User: The target is an XRE family transcriptional regulator from Bacillales, possibly just one domain of it, and the binder is a 91-residue minibinder.

Target sequence: MEYGAILRACRKRKGWTQEDLAHELDIEQADVSRFENDRKELPMTLFQKWAMVTGSQDVLVAFIAGMEGMSILTNILSTVGTSVIGGFISFLL

Starting binder: SSPAERRAALREFIRRALAQPDGRGRIVEYVYQLAKRPPDIQNEIDAIIALSALRKNGHDAAADVRALLERTDDPESRRRLRFLLDVVEDD

The predicted pose of the binder on its target:
């Protein structure tokens, strides 16, 4: 899945530079750029942190709600453990 | 009528539009209609997806949003378009 433009929108809503976000997420600024330009795939757990630190949980919920349910589960299972899946499903329901 | 159905319909609209000579203009006009509506998170997401699709297909989406700003007098609609411009401009 390609999240880049949505991720950039979350950062821009906060008024942060890529460096600001990179510091907050404890990742490289170059990786923020790669994620925002769809050059690198973003793990779902990092997507959650991205939305959380930018105050954009409403955007994350709305974007995920537009995904088919099996696609959501497949991405979660491929990137995160069972305990995260439980929290994610509760968040969606 | 679900968010997933709405999103699928948007992707199909974009796909069909980009296959046509006037498709860029139809997508830009759709973004304009979304920006003229009251604030709605799904409208914002749809506008971002549509503009991203234009960029990925080699179109200057920032120029398209600037052209919409030239046509727009309403301060709220202008605020929404300026945010979209910020999202689609190169850093």
């Amino acid at each position: 899945m390609e999240y880049g433009a949505i991720l950039r929108a979350c950062r821009k809503r906060k008024g942060w530079t890529q460096e600001d976000l990179a510091h907050e997420l404890d990742i490289e600024q170059a990786d923020v750029s790669r994620f925002e330009n769809d050059r690198k795939e973003l793990p779902m757990t990092l997507f959650q942190k991205w939305a959380m630190v930018t105050g954009s949980q409403d955007v994350l919920v709305a974007f995920i709600a537009g995904m088919e349910g099996m696609s959501i589960l497949t991405n979660i299972l491929s990137t995160v453990g069972t305990s995260v899946i439980g929290g994610f499903i509760s968040f969606l329901l | 009528s679900s968010p997933a159905e709405r999103r699928a319909a948007l992707r199909e609209f974009i796909r069909r539009a980009l296959a046509q000579p006037d498709g860029r203009g139809r997508i830009v006009e759709y973004v304009y209609q979304l920006a003229k509506r009251p604030p709605d998170i799904q409208n914002e997401i749809d506008a971002i997806i549509a503009l991203s699709a234009l960029r990925k297909n080699g179109h200057d989406a920032a120029a398209d949003v600037r052209a919409l700003l030239e046509r727009t007098d309403d301060p709220e609609s202008r605020r929404r378009l300026r945010f979209l411009l910020d999202v689609v401009e190169d850093d």

Where do they meet?

Expert: The target's site is mostly helical. It includes nonpolar residues such as Ala5, Ile6, Ala62 and Phe63, and a basic stretch of Arg8, Arg11, Lys12 and Arg13. All structures and binding effects here come from computation, not measurement.

User: The starting binder is our working design. The first trial swaps Ile41 to Met and Ile48 to Phe in its third helix. Ile41 rests against target Asp58, Val59 and Ala62, and Ile48 against target Ala5 and Ile6. What happens to complex formation?

Expert: It is predicted to be strongly disfavoured, and no reliable bound arrangement emerges. The phenyl ring may be too bulky for its place, but neither swap is tested alone. Both are dropped.

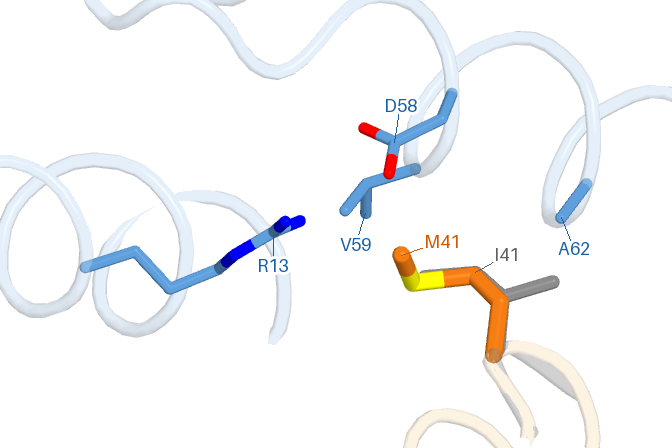
Binder Ile41 to Met, overlaid on the earlier pose, with the old side chain gray, the new one orange, and target Arg13, Asp58, Val59 and Ala62 blue. The close-ups each come from a single predicted structure, whose polar contacts are dashed; only those that persist from model to model count as bonds in the text.

User: Binder Glu44, in the same helix, only grazes target Arg13. Is Glu44 to Pro worth pursuing?

Expert: No, it is predicted to bind far worse, and the binder cannot be placed with confidence. Proline lacks a backbone amide hydrogen and probably distorts this interface helix.

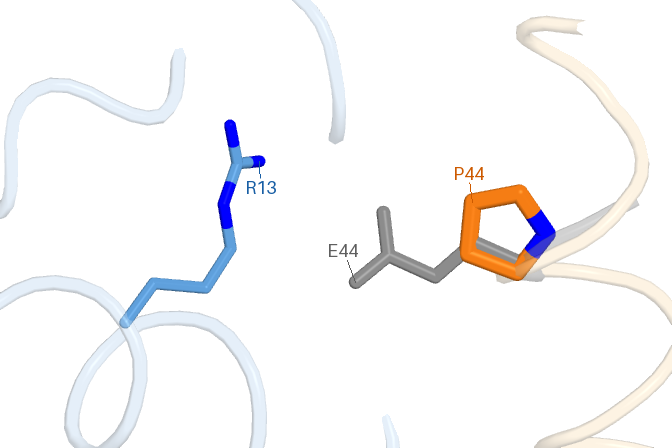
Binder Glu44 to Pro, overlaid on the earlier pose, beside target Arg13.

User: Binder Ala4, in the first helix, brushes target Ala65, Gly66 and Met67. Binder Phe83, in the fifth, lies against target Ala9, Lys12 and Arg13. How does Ala4 to Gly with Phe83 to Glu affect binding strength?

Expert: Predicted strength is about the same, so neither is kept. Gly4 still brushes Ala65 and Gly66, while Glu83 finds no lasting contact. Binder Asp86 trades its packing and salt bridge with Lys12 for a backbone hydrogen bond. The ring at 83 seems dispensable, unless these changes offset each other.

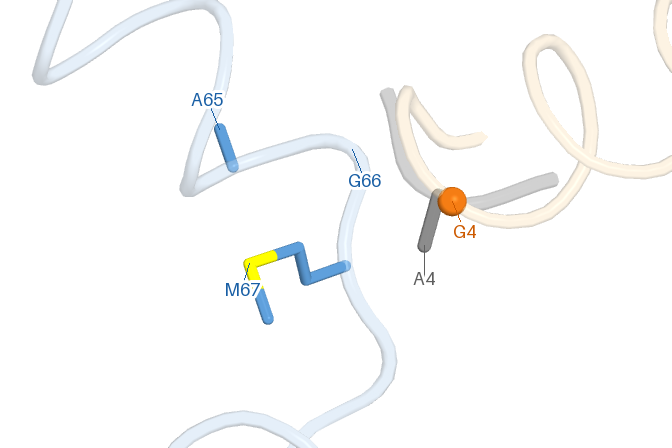
Binder Ala4 to Gly, with target Ala65, Gly66 and Met67.

User: How does Ile41 to Ala affect the bound state? It shortens the binder side chain lying on target Asp58, Val59 and Ala62.

Expert: The modelled bound state is about as stable as before, and Ile41 stays. Ala41 reaches only Asp58. Binder Gln42 settles against Ala62, while binder Arg7 loses its hydrogen bond to target Phe63. Bulk at 41 appears unnecessary.

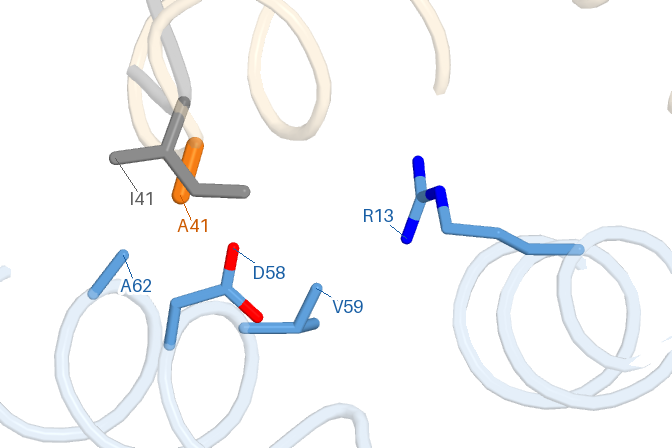
Binder Ile41 to Ala, with target Arg13, Asp58, Val59 and Ala62.

User: Binder Ser52, in the third helix, just reaches target Ala5. What does Ser52 to Leu do to affinity?

Expert: It lowers predicted affinity sharply, leaving no trustworthy model of the complex. Light contact need not mean spare room, and leucine probably crowds a space that suits serine.

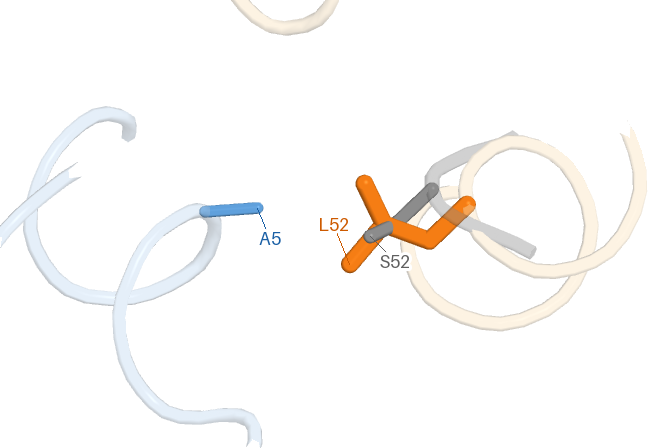
Binder Ser52 to Leu, beside target Ala5.

User: This trial pairs Ile48 to Val with Asp91 to Asn. Binder Ile48 sits on target Ala5 and Ile6. Asp91, the binder's C-terminal residue, forms salt bridges with target Arg11 and Lys12, hydrogen bonds to target Gln18 and lies near the like charge of target Glu36. Does the pair hurt or help?

Expert: It hurts predicted binding and is dropped. Val48 keeps the same partners, and binder Val87 gains contact with Lys12, but Asn91 merely skims target Arg8 and Asn37. Losing the charge is a plausible cause, though the smaller valine may contribute.

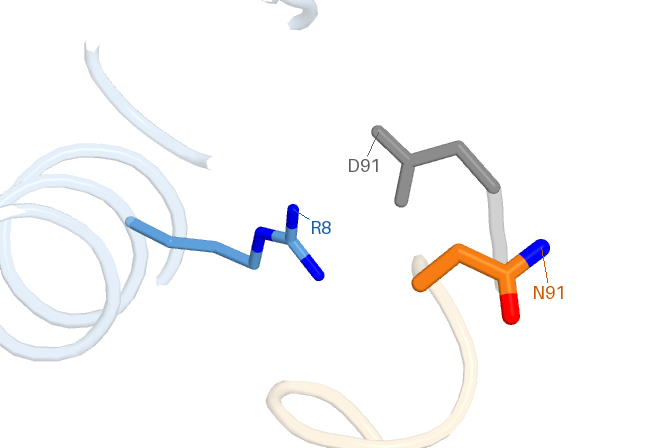
Binder Asp91 to Asn near target Arg8, with the old binder overlaid on the new pose.

User: Predict the outcome of Ala4 to Asn, where the binder lightly meets target Ala65, Gly66 and Met67.

Expert: It is predicted to leave complex formation essentially unaffected. Asn4 leans on Gly66 and makes a backbone-to-backbone hydrogen bond with Ala65. These contacts may be too peripheral to matter, and Ala4 stays.

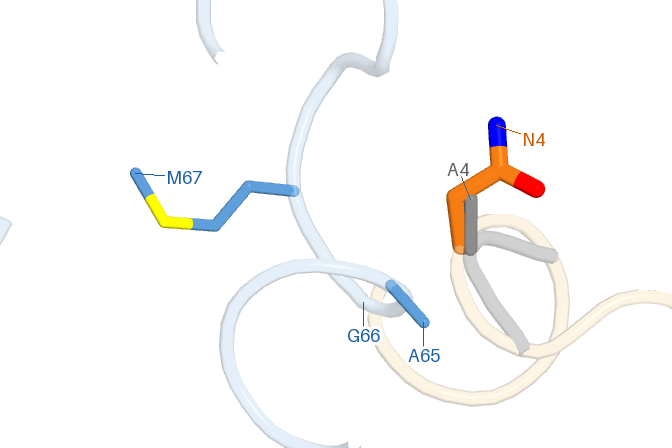
Binder Ala4 to Asn, with target Ala65, Gly66 and Met67.

User: Binder Arg7, in the first helix, hydrogen bonds to the backbone of target Phe63 and rests on target Gly66. Is Arg7 to Ile worth pursuing?

Expert: No, it is expected to bind far worse, with no dependable placement on the target. Isoleucine probably lacks the reach and polar tip that suit this spot. The hydrogen bond alone is an unlikely explanation, since it disappears with little consequence in the Ile41 to Ala trial.

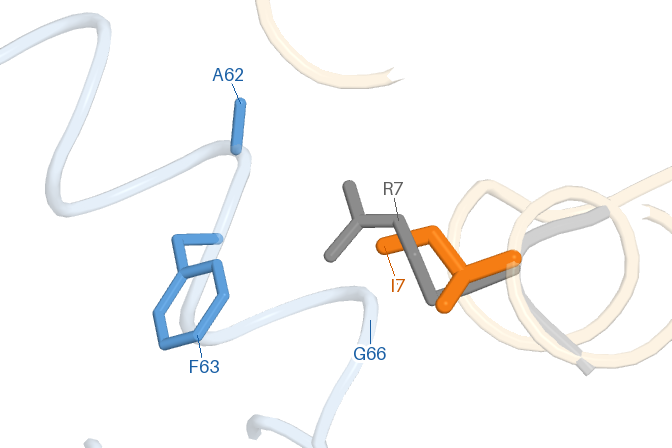
Binder Arg7 to Ile, with target Ala62, Phe63 and Gly66.

User: What is the impact of Ala4 to Arg on binding strength, given the binder alanine's faint contact with target Ala65, Gly66 and Met67?

Expert: Computed strength hardly moves, so the swap is not kept. Arg4 lies along target Gly66, Met67 and Glu68, but the cost of ordering a flexible side chain may cancel any gain.

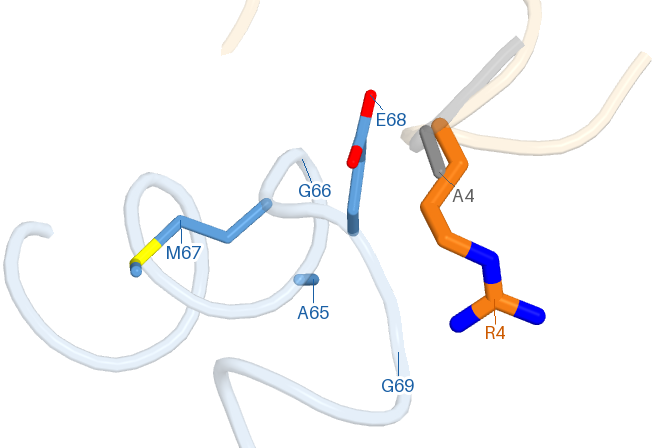
Binder Ala4 to Arg, with target Ala65, Gly66, Met67, Glu68 and Gly69.

User: Binder Lys56, in the third helix, forms salt bridges with target Glu2 and Asp38. How would you characterise the bound state after Lys56 to Gln?

Expert: Its predicted stability is much the same, and Lys56 stays. Gln56 hydrogen bonds to the backbone of target Met1 instead. That may compensate, or the salt bridges may be worth little, as is common where water competes for the charges.

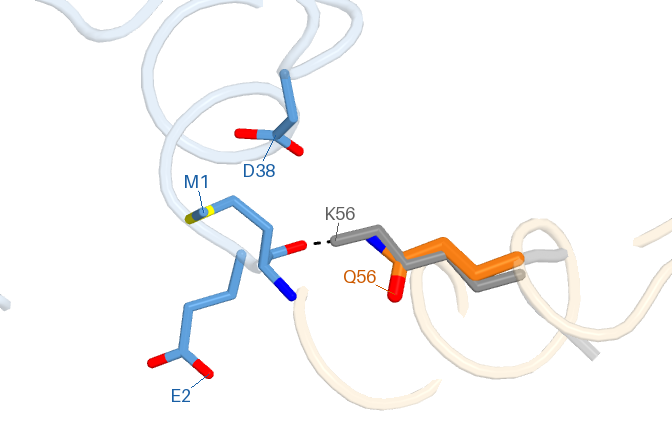
Binder Lys56 to Gln, with target Met1, Glu2 and Asp38.

User: Binder Ile41 contacts target Asp58, Val59 and Ala62, and binder Asp91 engages target Arg11, Lys12 and Gln18. What does Ile41 to Asp with Asp91 to Gln do to affinity?

Expert: It lowers predicted affinity, so both are dropped. Asp41 touches only Val59, and Gln91 rests on target Arg8. Elsewhere in the binder, Gln42 meets Ala62, Asp90 contacts Arg8 and pairs with Arg11, and Arg55 is no longer near Arg8's like charge. These gains apparently fall short. The cost could come from removing the acid at 91, adding one near Asp58, or both.

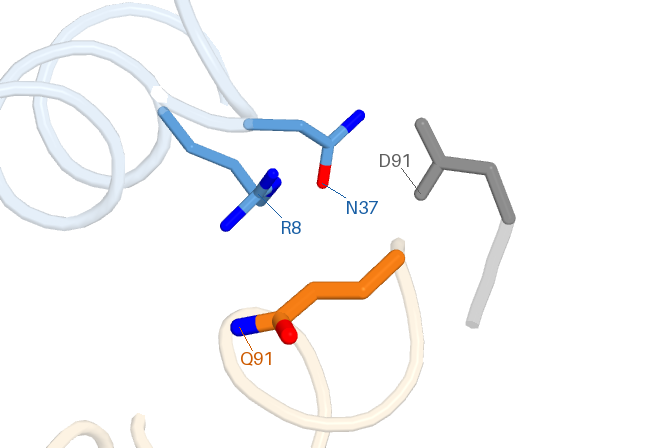
Binder Asp91 to Gln near target Arg8 and Asn37, with the old binder overlaid on the new pose.

User: Does Ala4 to Ser hurt or help, where the binder skims target Ala65, Gly66 and Met67?

Expert: Neither, by prediction, so Ala4 stays. Ser4 sits against Gly66. With glycine, asparagine and arginine also tolerated, this position seems to contribute little.

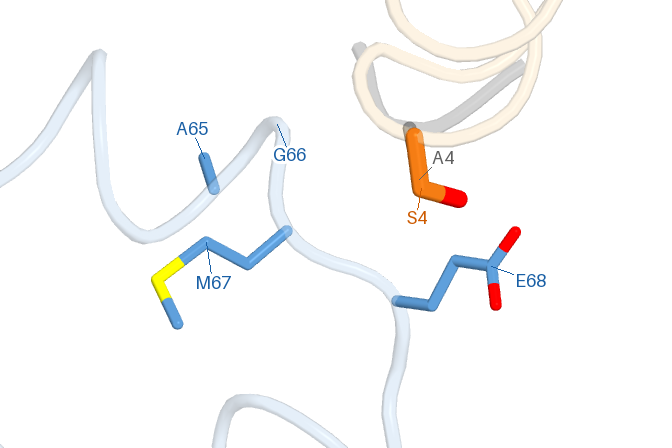
Binder Ala4 to Ser, with target Ala65, Gly66, Met67 and Glu68.

User: Binder Asp86, in the fifth helix, lies against target Lys12 and forms a salt bridge with it. Predict the outcome of Asp86 to Tyr.

Expert: Complex formation is predicted to be favoured, and Tyr86 joins the working design. It presses against Lys12, with hydrogen bonds involving its own backbone and the lysine's. Binder Glu89 gains a backbone hydrogen bond to Lys12 too. Binder Phe83 loses contact with target Ala9, and binder Asp91 is no longer near target Glu36. Lysine has a long hydrocarbon stem, and covering it with a ring, along with the new hydrogen bonds, plausibly outweighs the lost salt bridge.

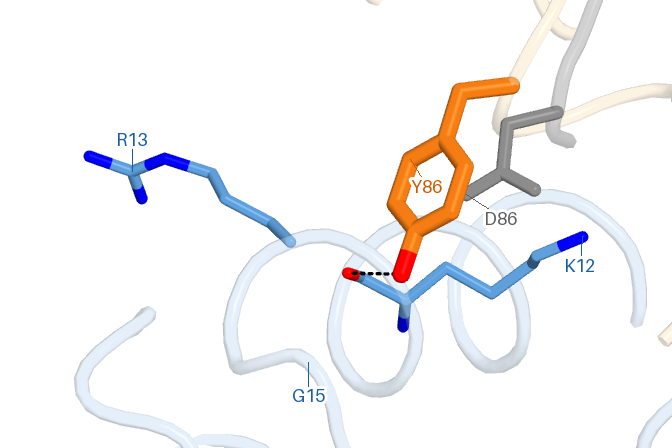
Binder Asp86 to Tyr, with target Lys12, Arg13 and Gly15.

User: Is Tyr86 to Glu worth pursuing? It replaces the binder residue now packed and hydrogen bonded against target Lys12.

Expert: No, it is predicted to bind worse, so Tyr86 stays. Glu86 hardly reaches target Arg8 and Lys12. Binder Glu89 loses its bond to Lys12, although binder Phe83 picks up target Ala9 and Lys12. Both acids trail tyrosine, suggesting that fit matters more here than opposite charge.

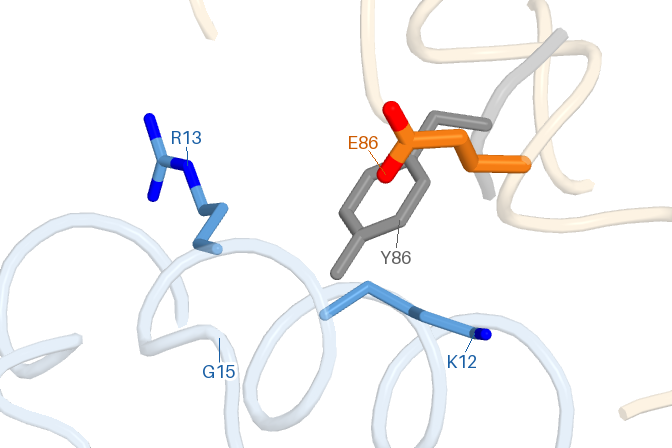
Binder Tyr86 to Glu, with target Lys12, Arg13 and Gly15.

User: In the binder's third helix, Ile41 sits on target Asp58, Val59 and Ala62, while Ile49 only grazes target Glu2 and Ile6. How does Ile41 to His with Ile49 to Leu affect binding strength?

Expert: Predicted strength increases, and both swaps enter the working design. His41 keeps the same partners, while Leu49 nestles against target Ile6 and Phe63. Leucine branches farther from the backbone, which may fit this nonpolar patch better, but neither swap can be credited alone.

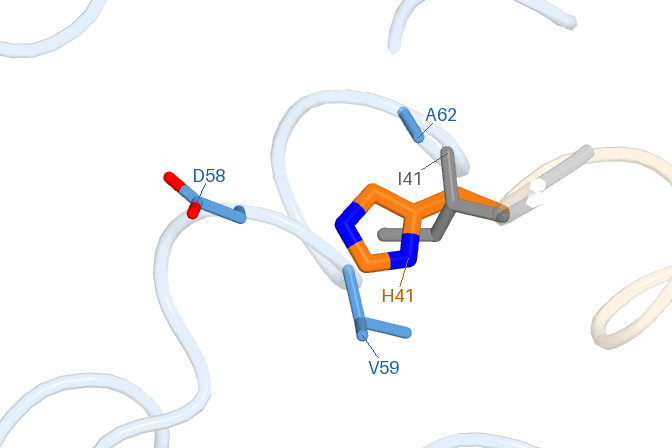
Binder Ile41 to His, with target Asp58, Val59 and Ala62.

User: Binder Asp91 now forms salt bridges with target Arg8, Arg11 and Lys12. How does Asp91 to Gln alone affect the bound state?

Expert: The modelled bound state is destabilised, so Asp91 stays. Gln91 only brushes Arg8 and Lys12, and binder Tyr86 loses its hydrogen bond to the Lys12 backbone. This isolated swap suggests that the basic stretch prefers a negative side chain here, consistent with the paired trials that remove it.

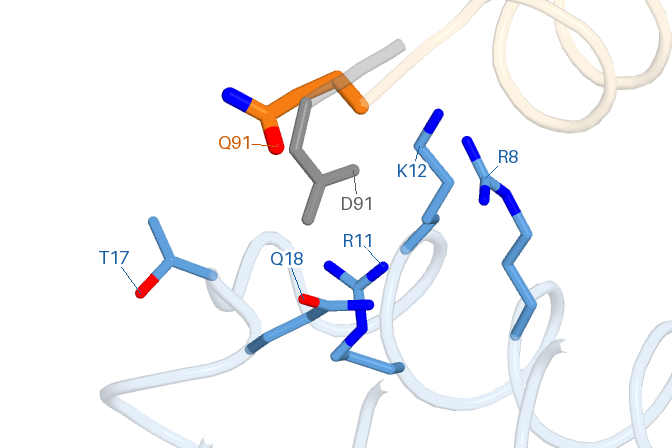
Binder Asp91 to Gln, with target Arg8, Arg11, Lys12, Thr17 and Gln18.

User: Which design is best overall?

Expert: The one carrying Ile41 to His, Ile49 to Leu and Asp86 to Tyr. It is predicted to bind far better than the start, with a confidently modelled interface.

Final binder: SSPAERRAALREFIRRALAQPDGRGRIVEYVYQLAKRPPDHQNEIDAILALSALRKNGHDAAADVRALLERTDDPESRRRLRFLLYVVEDD

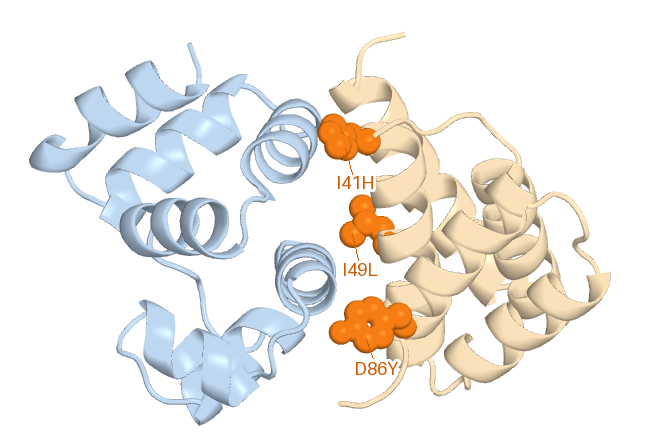
The whole final complex, with the target pale blue, the binder pale orange and side chains that differ from the start as orange spheres.

User: What does this target want from a binder?

Expert: The predictions favour an intact third helix that lays aliphatic side chains, Ile45, Ile48 and Leu49, across target Ala5, Ile6, Ala62 and Phe63, with binder Arg7 reaching target Phe63 and Gly66. At the basic stretch, they favour tyrosine at binder position 86, against target Lys12, and aspartate at 91, among target Arg8, Arg11 and Lys12.

Binder positions 4, 56 and probably 83 look more forgiving, and 41 accepts alanine or, alongside Leu49, histidine. The predictions argue against proline at 44, leucine at 52, isoleucine at 7, an acid at 86 and a neutral amide at 91. Phenylalanine at 48 is also suspect, though it appears only together with methionine at 41.